This site on ketohydroxyglutarate aldolase from Thermocrispum poses a problem of mixed chemistry. Its strands and loops present leucine, valine and isoleucine beside glutamates, an arginine and other polar groups, so a binder must cover nonpolar surface while accommodating charges that are costly to take out of water. The binder here was a nanobody. All structures and binding effects described were computed, and none was measured.

Target sequence: MVVAAQQQVLISVDTDVPEQISDIAARLAAAGLDVSAVHDTISVITGTADEDVIGALEQIPGVVEIERQRSVGIAPPESDVQ

Starting nanobody: EVQLVESGGGLVQPGGSLRLSCAASGFTFSDYVMSWVRQAPGKGLEWVSYIFARSGYTNYADSVKGRFTISRDNSKNTLYLQMNSLRAEDTASYYCARFGFGSSTFDVWGQGTLVTVSS

The two are predicted to dock like this:
Amino acid sequence: MVVAAQQQVLISVDTDVPEQISDIAARLAAAGLDVSAVHDTISVITGTADEDVIGALEQIPGVVEIERQRSVGIAPPESDVQ
Amino acid sequence: EVQLVESGGGLVQPGGSLRLSCAASGFTFSDYVMSWVRQAPGKGLEWVSYIFARSGYTNYADSVKGRFTISRDNSKNTLYLQMNSLRAEDTASYYCARFGFGSSTFDVWGQGTLVTVSS
């Protein structure tokens, strides 16, 4: 397989250790996630990854759940929620 | 047209309960992580809770854990928030919001429903 399909993903991370979300984001990036945003207040990381990498992302310590976007979409401009 | 429409807000006494509903249309509701966000008068937006589409995984802000329960009925395209043990601090406009997958946290918002907790 020459090219894996890119998936936009939303990743829920452990909420008990907010200062560790940047470490979790770095581990995800090293495993193949192109990080779009780190939303530390709600403990969510968004980004894109090849489909074949998502299983490995689920195994990274601190990752609770990954949701994939079912339809192709373009990320909107940023907004913040406290 | 993508729409989220909240209902169920009102006046309730401290210690009381209220259930909010959010009717979704114009998109495949069962594919999206959904959230409740609130705004107290004169304050900024405060995230309340979210629920994942497939697994049903839920998470809550510390301020509401143990008192609020988020749920969804994908067959009715409806998101719910059961609010128990309400406090004056819970007075706010409550918004239903759809998670985006890009750099923006939420890409679709409802109009909000006002909850007033007052004796």

Numbering is sequential along each chain, not an antibody scheme. At the start, binder V33, F52, F99 and F101 surrounded target L10, while CDR2 faced target E65 and E67. Each trial was made from, and compared with, the best design so far, called the parent.

## Trial 1: R54->K

The replacement R54->K in CDR2 left predicted binding essentially unchanged. Arginine had formed a salt bridge with target E67, whereas lysine lay against that glutamate and made a backbone hydrogen bond to it. The pose shifted, with binder F99 gaining a backbone hydrogen bond to target Q69 and binder F52 leaving target I66. These changes may have offset each other, and the parent was kept.

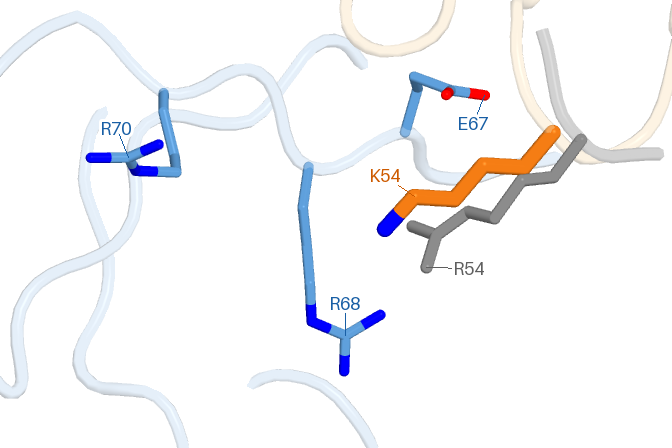
R54->K is shown near target E67, R68 and R70, with the old side chain gray, the new one orange and target residues blue. Dashes in these pictures mark polar contacts in a single prediction; a bond that most other predictions lack is treated as absent in the text.

## Trial 2: F101->L/S103->T

With F101->L/S103->T in CDR3, the design ranked about level with the parent, which stayed. Phenylalanine had covered target Q8, V9, L10 and Q69; in a shifted pose, leucine reached only Q8 and Q69. Binder residue 103 grazed target H39 either way. A smaller hydrophobic side chain therefore seemed tolerable at 101.

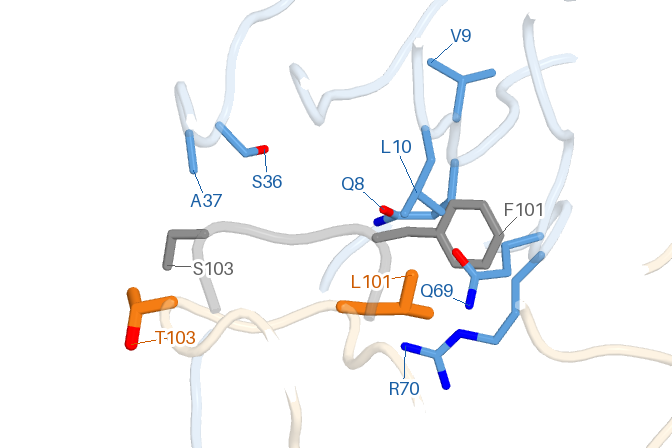
F101->L/S103->T is shown with target Q8, V9, L10 and Q69 among its neighbours.

## Trial 3: F52->R/F106->T

The F52->R/F106->T variant ranked far worse and was dropped. It could not be placed reliably on the target. In the parent, F52 of CDR2 had spanned target L10, S12, E65, I66 and E67, while F106 of CDR3 had no consistent contact. Losing the ring at 52 is the likelier cause, although F106 may have supported its own loop.

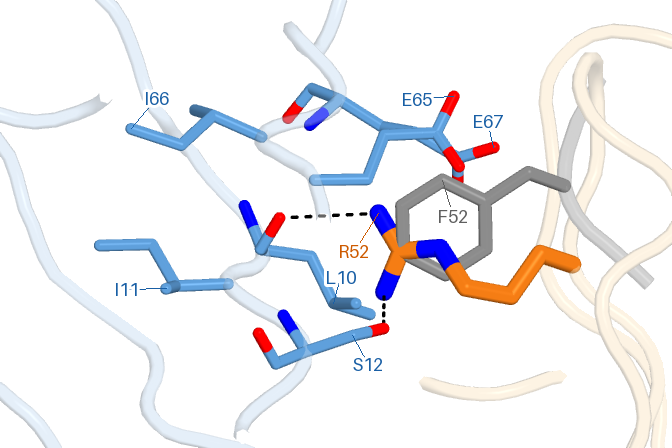
F52->R is shown among target L10, S12, E65, I66 and E67.

## Trial 4: Y57->F/S104->D

Predicted binding was about the same after Y57->F/S104->D, and neither replacement was kept. In CDR2, phenylalanine rested on target S12, V64 and E65 just as tyrosine had, suggesting that the hydroxyl added little in this parent. Residue 104 in CDR3 had no lasting contact in either form.

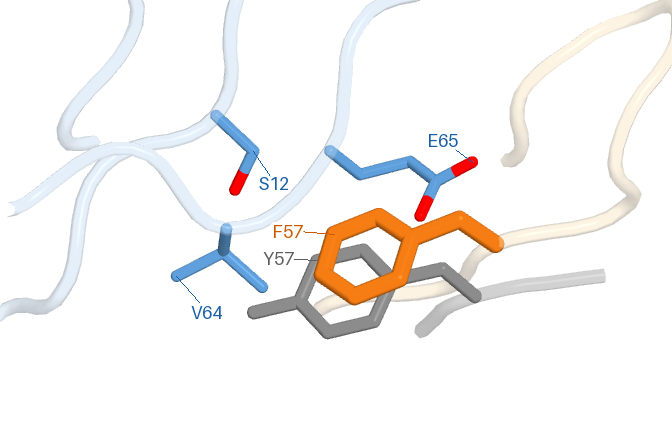
Y57->F is shown beside target S12, V64 and E65.

## Trial 5: A53->K/F101->Q

Combining A53->K/F101->Q gave a far poorer predicted binder, which was discarded. No dependable pose emerged. A53 in CDR2 had made a backbone hydrogen bond to target E67, and binder F101 had covered the strand around target L10. Lysine may have crowded CDR2, or polar glutamine may have suited that strand poorly; the trial could not separate them.

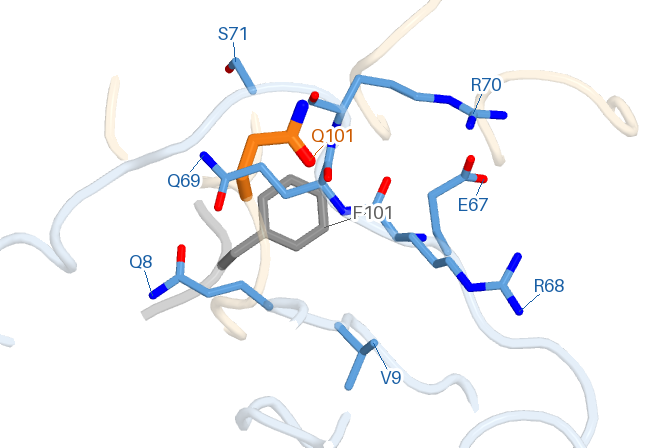
F101->Q is shown near target Q8, V9 and Q69, with the variant laid onto the parent's pose.

## Trial 6: G102->S/S103->E

The CDR3 pair G102->S/S103->E made no appreciable difference in silico, so the parent stood. Glycine had skimmed target A37 and T46, and serine target H39. Neither new residue held a steady contact, consistent with this stretch contributing little through its side chains.

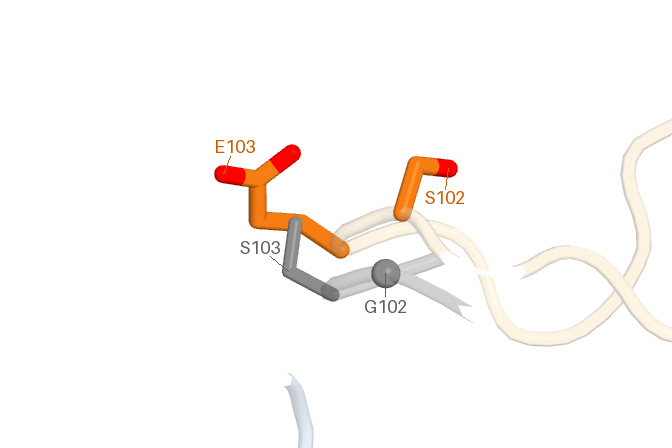
G102->S/S103->E is shown with the old binder laid onto the new pose and no target residue close enough to draw.

## Trial 7: T105->P

The replacement T105->P in CDR3 improved predicted binding and gave a new parent. Threonine had hydrogen-bonded to target H39, whereas proline nestled against H39 and I42. Binder V33 also gained a backbone hydrogen bond to target Q69, and binder F101 reached target T46. Proline offers a nonpolar ring and restricts the backbone, so it may have both fitted this patch and steadied the loop.

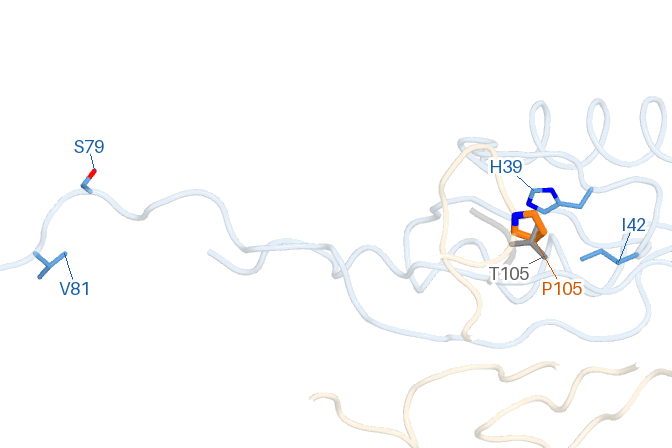
T105->P is shown with target H39, I42, S79 and V81.

## Trial 8: S55->N/F106->Y

After S55->N/F106->Y, the ranking hardly moved and the parent remained. In CDR2, asparagine hydrogen-bonded to target E65, which serine only brushed in this parent. Residue 106 stayed at the fringe of target I42. The new bond may merely have repaid the cost of displacing water.

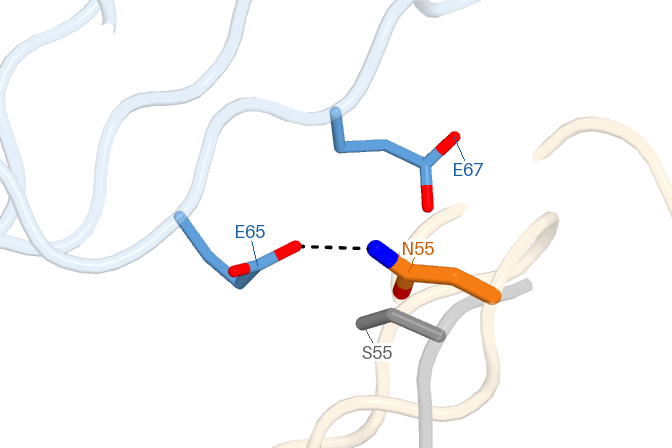
S55->N is shown next to target E65 and E67.

## Trial 9: F101->M/P105->T

The F101->M/P105->T variant underperformed in silico and was set aside. Methionine kept the ring's contacts except with target T46. Threonine recovered its hydrogen bond to target H39 but gave up I42. Binder V33 lost its bond to target Q69, although binder D31 gained a salt bridge with target R70. This largely reversed trial 7, pointing to the loss of proline without clearing methionine.

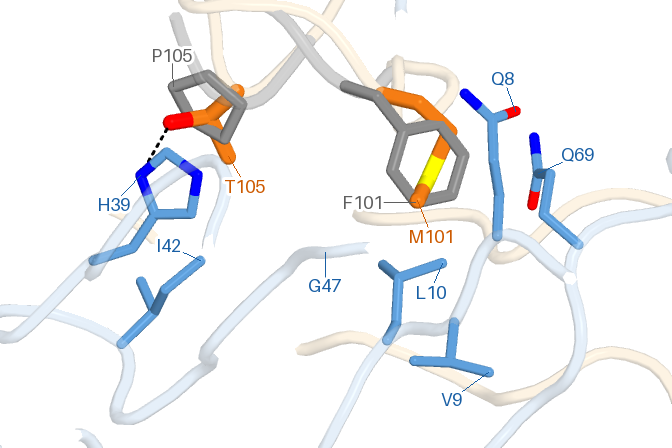
F101->M/P105->T is shown with target Q8, V9, L10, H39, I42 and Q69.

## Trial 10: Y50->F/F99->L

With Y50->F/F99->L, the design ranked better and became the parent. In CDR2, F50 traded tyrosine's hydrogen bond to target S12 for close contact and stayed on V44. In CDR3, L99 retained target L10 but released I42, V44 and Q69, while binder F106 settled onto I42. Hydrogen bonds from binder V33 to target Q69 and from binder R54 to the target R68 backbone disappeared. These contacts do not readily explain the gain, and neither replacement was tested alone.

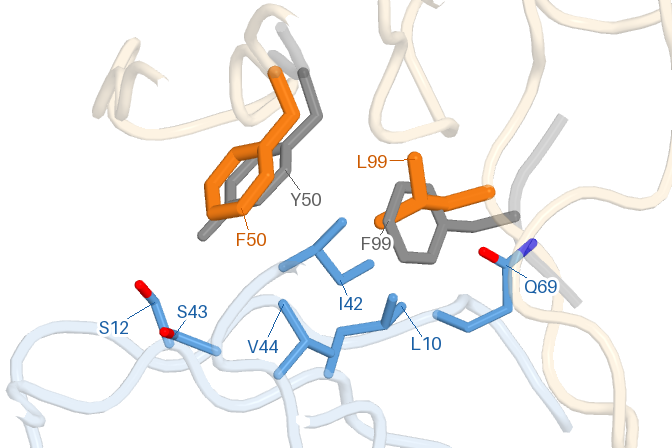
Y50->F/F99->L is shown with target L10, S12, I42, V44 and Q69.

## Trial 11: S103->E

On its own, S103->E left predicted binding unchanged and was not carried forward. Glutamate, like serine, only grazed target H39. As in trial 6, this peripheral position seemed indifferent to a negative charge.

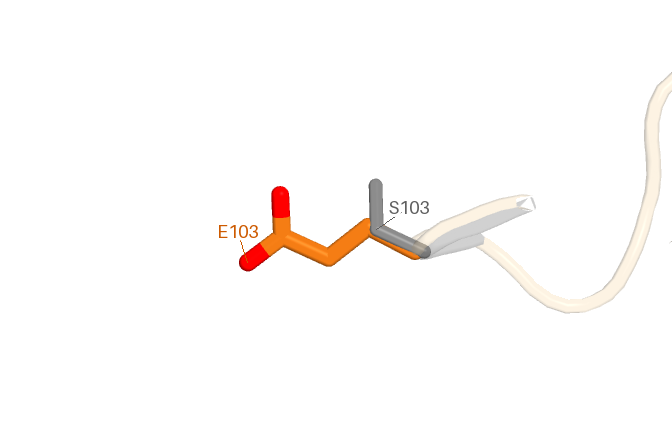
S103->E is shown with no target residue near enough to draw.

## Trial 12: R54->T/G100->D

The R54->T/G100->D variant outperformed the parent in silico and succeeded it. Arginine had lain against target E67 but close to the like charge of target R70. Threonine kept the backbone hydrogen bond to E67 and also bonded through its side chain. In CDR3, residue 100 remained marginal to target L10 and T46.

Binder S30 gained a backbone hydrogen bond to target R70, and binder F52 and S55 closed onto target S12 and E65, respectively. Relief of charge repulsion is plausible, and would fit the lack of benefit from lysine at 54. Both replacements made the binder more negative, however, so either could have contributed.

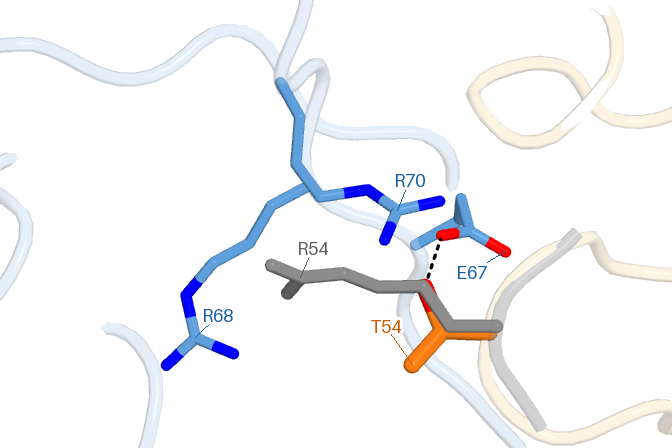
R54->T is shown near target E67, R68 and R70.

## Trial 13: V33->I/N59->G

Predicted binding was greatly reduced by V33->I/N59->G, and the parent was retained. In CDR1, isoleucine still met target L10 and E67; in CDR2, glycine lost asparagine's faint contact with target S12 and I42. The pose shifted, bringing framework W47 onto target L10, H39 and V44 and taking binder F50 and F52 off target S12. Extra bulk at 33 or a looser backbone at 59 could have caused this.

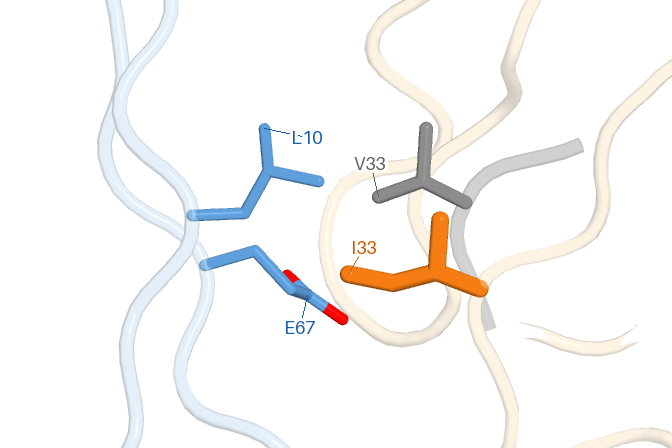
V33->I is shown beside target L10 and E67.

## Trial 14: D31->S/F52->Q

Combining D31->S/F52->Q produced a design that ranked far worse and was not kept. D31 in CDR1 had formed a salt bridge with target R70 and a hydrogen bond to S71, whereas serine scarcely reached R70. Glutamine at 52 hydrogen-bonded to target S12 and stayed against E65 and E67, but lost L10 and I66. Both the charge pair and the nonpolar cover may have mattered.

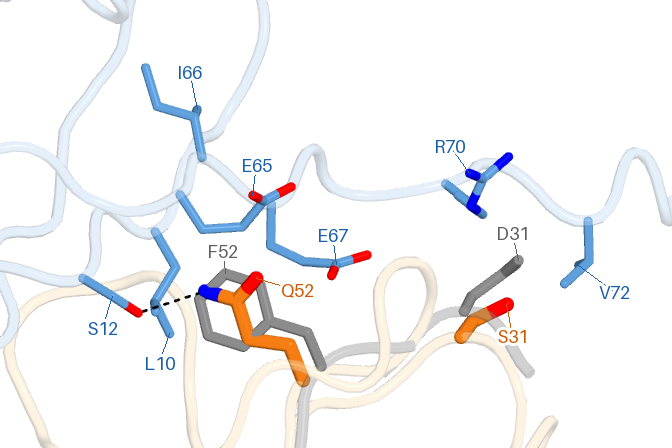
D31->S/F52->Q is shown with target L10, S12, E65, I66, E67 and R70.

## Trial 15: F50->W/F52->N

The CDR2 pair F50->W/F52->N underperformed by a wide margin in silico and was dropped. Tryptophan kept target S12 and V44 and added a hydrogen bond to the I42 backbone. Asparagine retained only glancing contact with target E65 and E67, and binder A53 and T54 lost their backbone bonds to E67. Removing the ring at 52 again seemed the likelier cause, though tryptophan's bulk could have contributed.

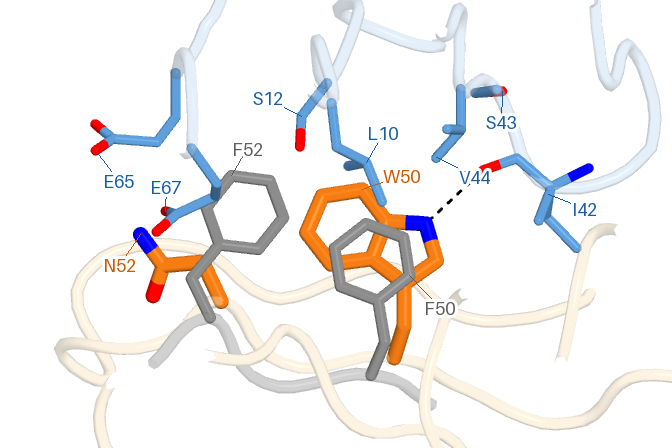
F50->W/F52->N is shown with target L10, S12, I42, V44, E65 and E67.

## Trial 16: S55->A/L99->A

With S55->A/L99->A, the nanobody was a much poorer predicted binder, so the parent stayed. Alanine at 55 could not maintain serine's hydrogen bond to target E65, and alanine at 99 hardly reached target L10, which leucine had covered. Since both phenylalanine and leucine had served at 99, alanine may have left a gap, but the lost hydroxyl could share the blame.

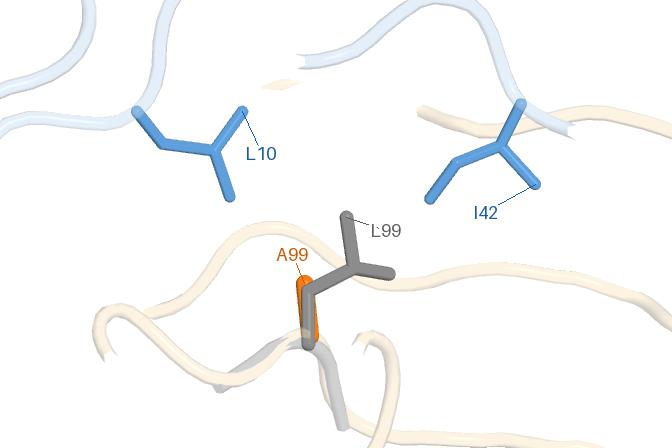
L99->A is shown near target L10 and I42.

## Trial 17: N59->L/P105->N

After N59->L/P105->N, predicted binding was sharply reduced, and neither replacement was kept. The pose was too uncertain to interpret. In the parent, P105 had leaned on target H39, and N59 had lightly touched target S12 and I42. Losing proline would fit trial 9, although the other variant altered at 59 also fared poorly.

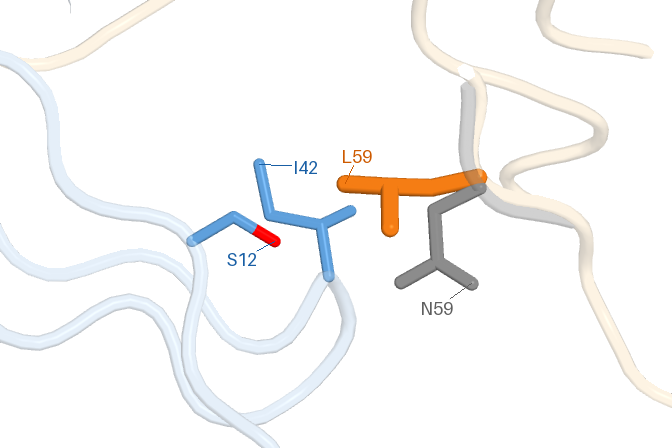
N59->L is shown near target S12 and I42, with the variant laid onto the parent's pose.

## The resulting design and the site's preferences

The best design came from trial 12. It carried Y50->F/R54->T/F99->L/G100->D/T105->P and ranked far better than the start, with moderate confidence in its predicted interface.

Final nanobody: EVQLVESGGGLVQPGGSLRLSCAASGFTFSDYVMSWVRQAPGKGLEWVSFIFATSGYTNYADSVKGRFTISRDNSKNTLYLQMNSLRAEDTASYYCARLDFGSSPFDVWGQGTLVTVSS

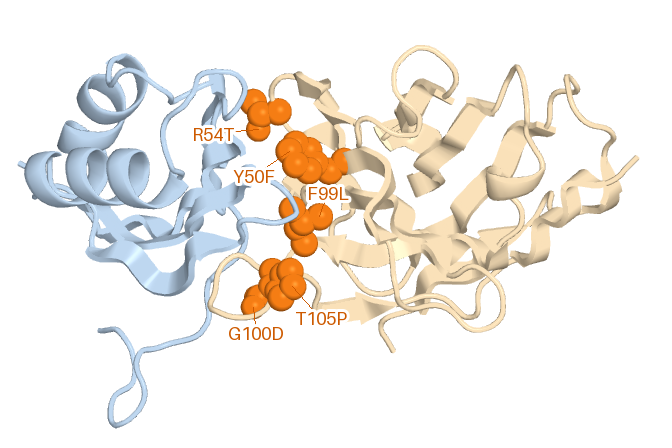
The final complex is shown with the target pale blue, the binder pale orange and side chains that differ from the start as orange spheres.

The predictions favor nonpolar cover over target L10 from binder V33, F52, L99 and F101. Position 99 appears to need more bulk than alanine, while 101 tolerated leucine. They also favor proline at 105 against target H39, the only gain traced to a single replacement. Binder aromatics at 47, 50, 57 and 106 cover the surface around target S12, I42, V44 and V64.

At the charged edge, the favored design pairs binder D31 with target R70 and offers small hydroxyl side chains, T54 and S55, to target E67 and E65. Binder positions 102 to 104 accepted the polar replacements tried. The predictions argue against positive charge near target R70, polar or charged residues at binder 52, and giving up P105. They also suggest caution at binder 33, 53 and 59, though these warnings rest mostly on paired replacements.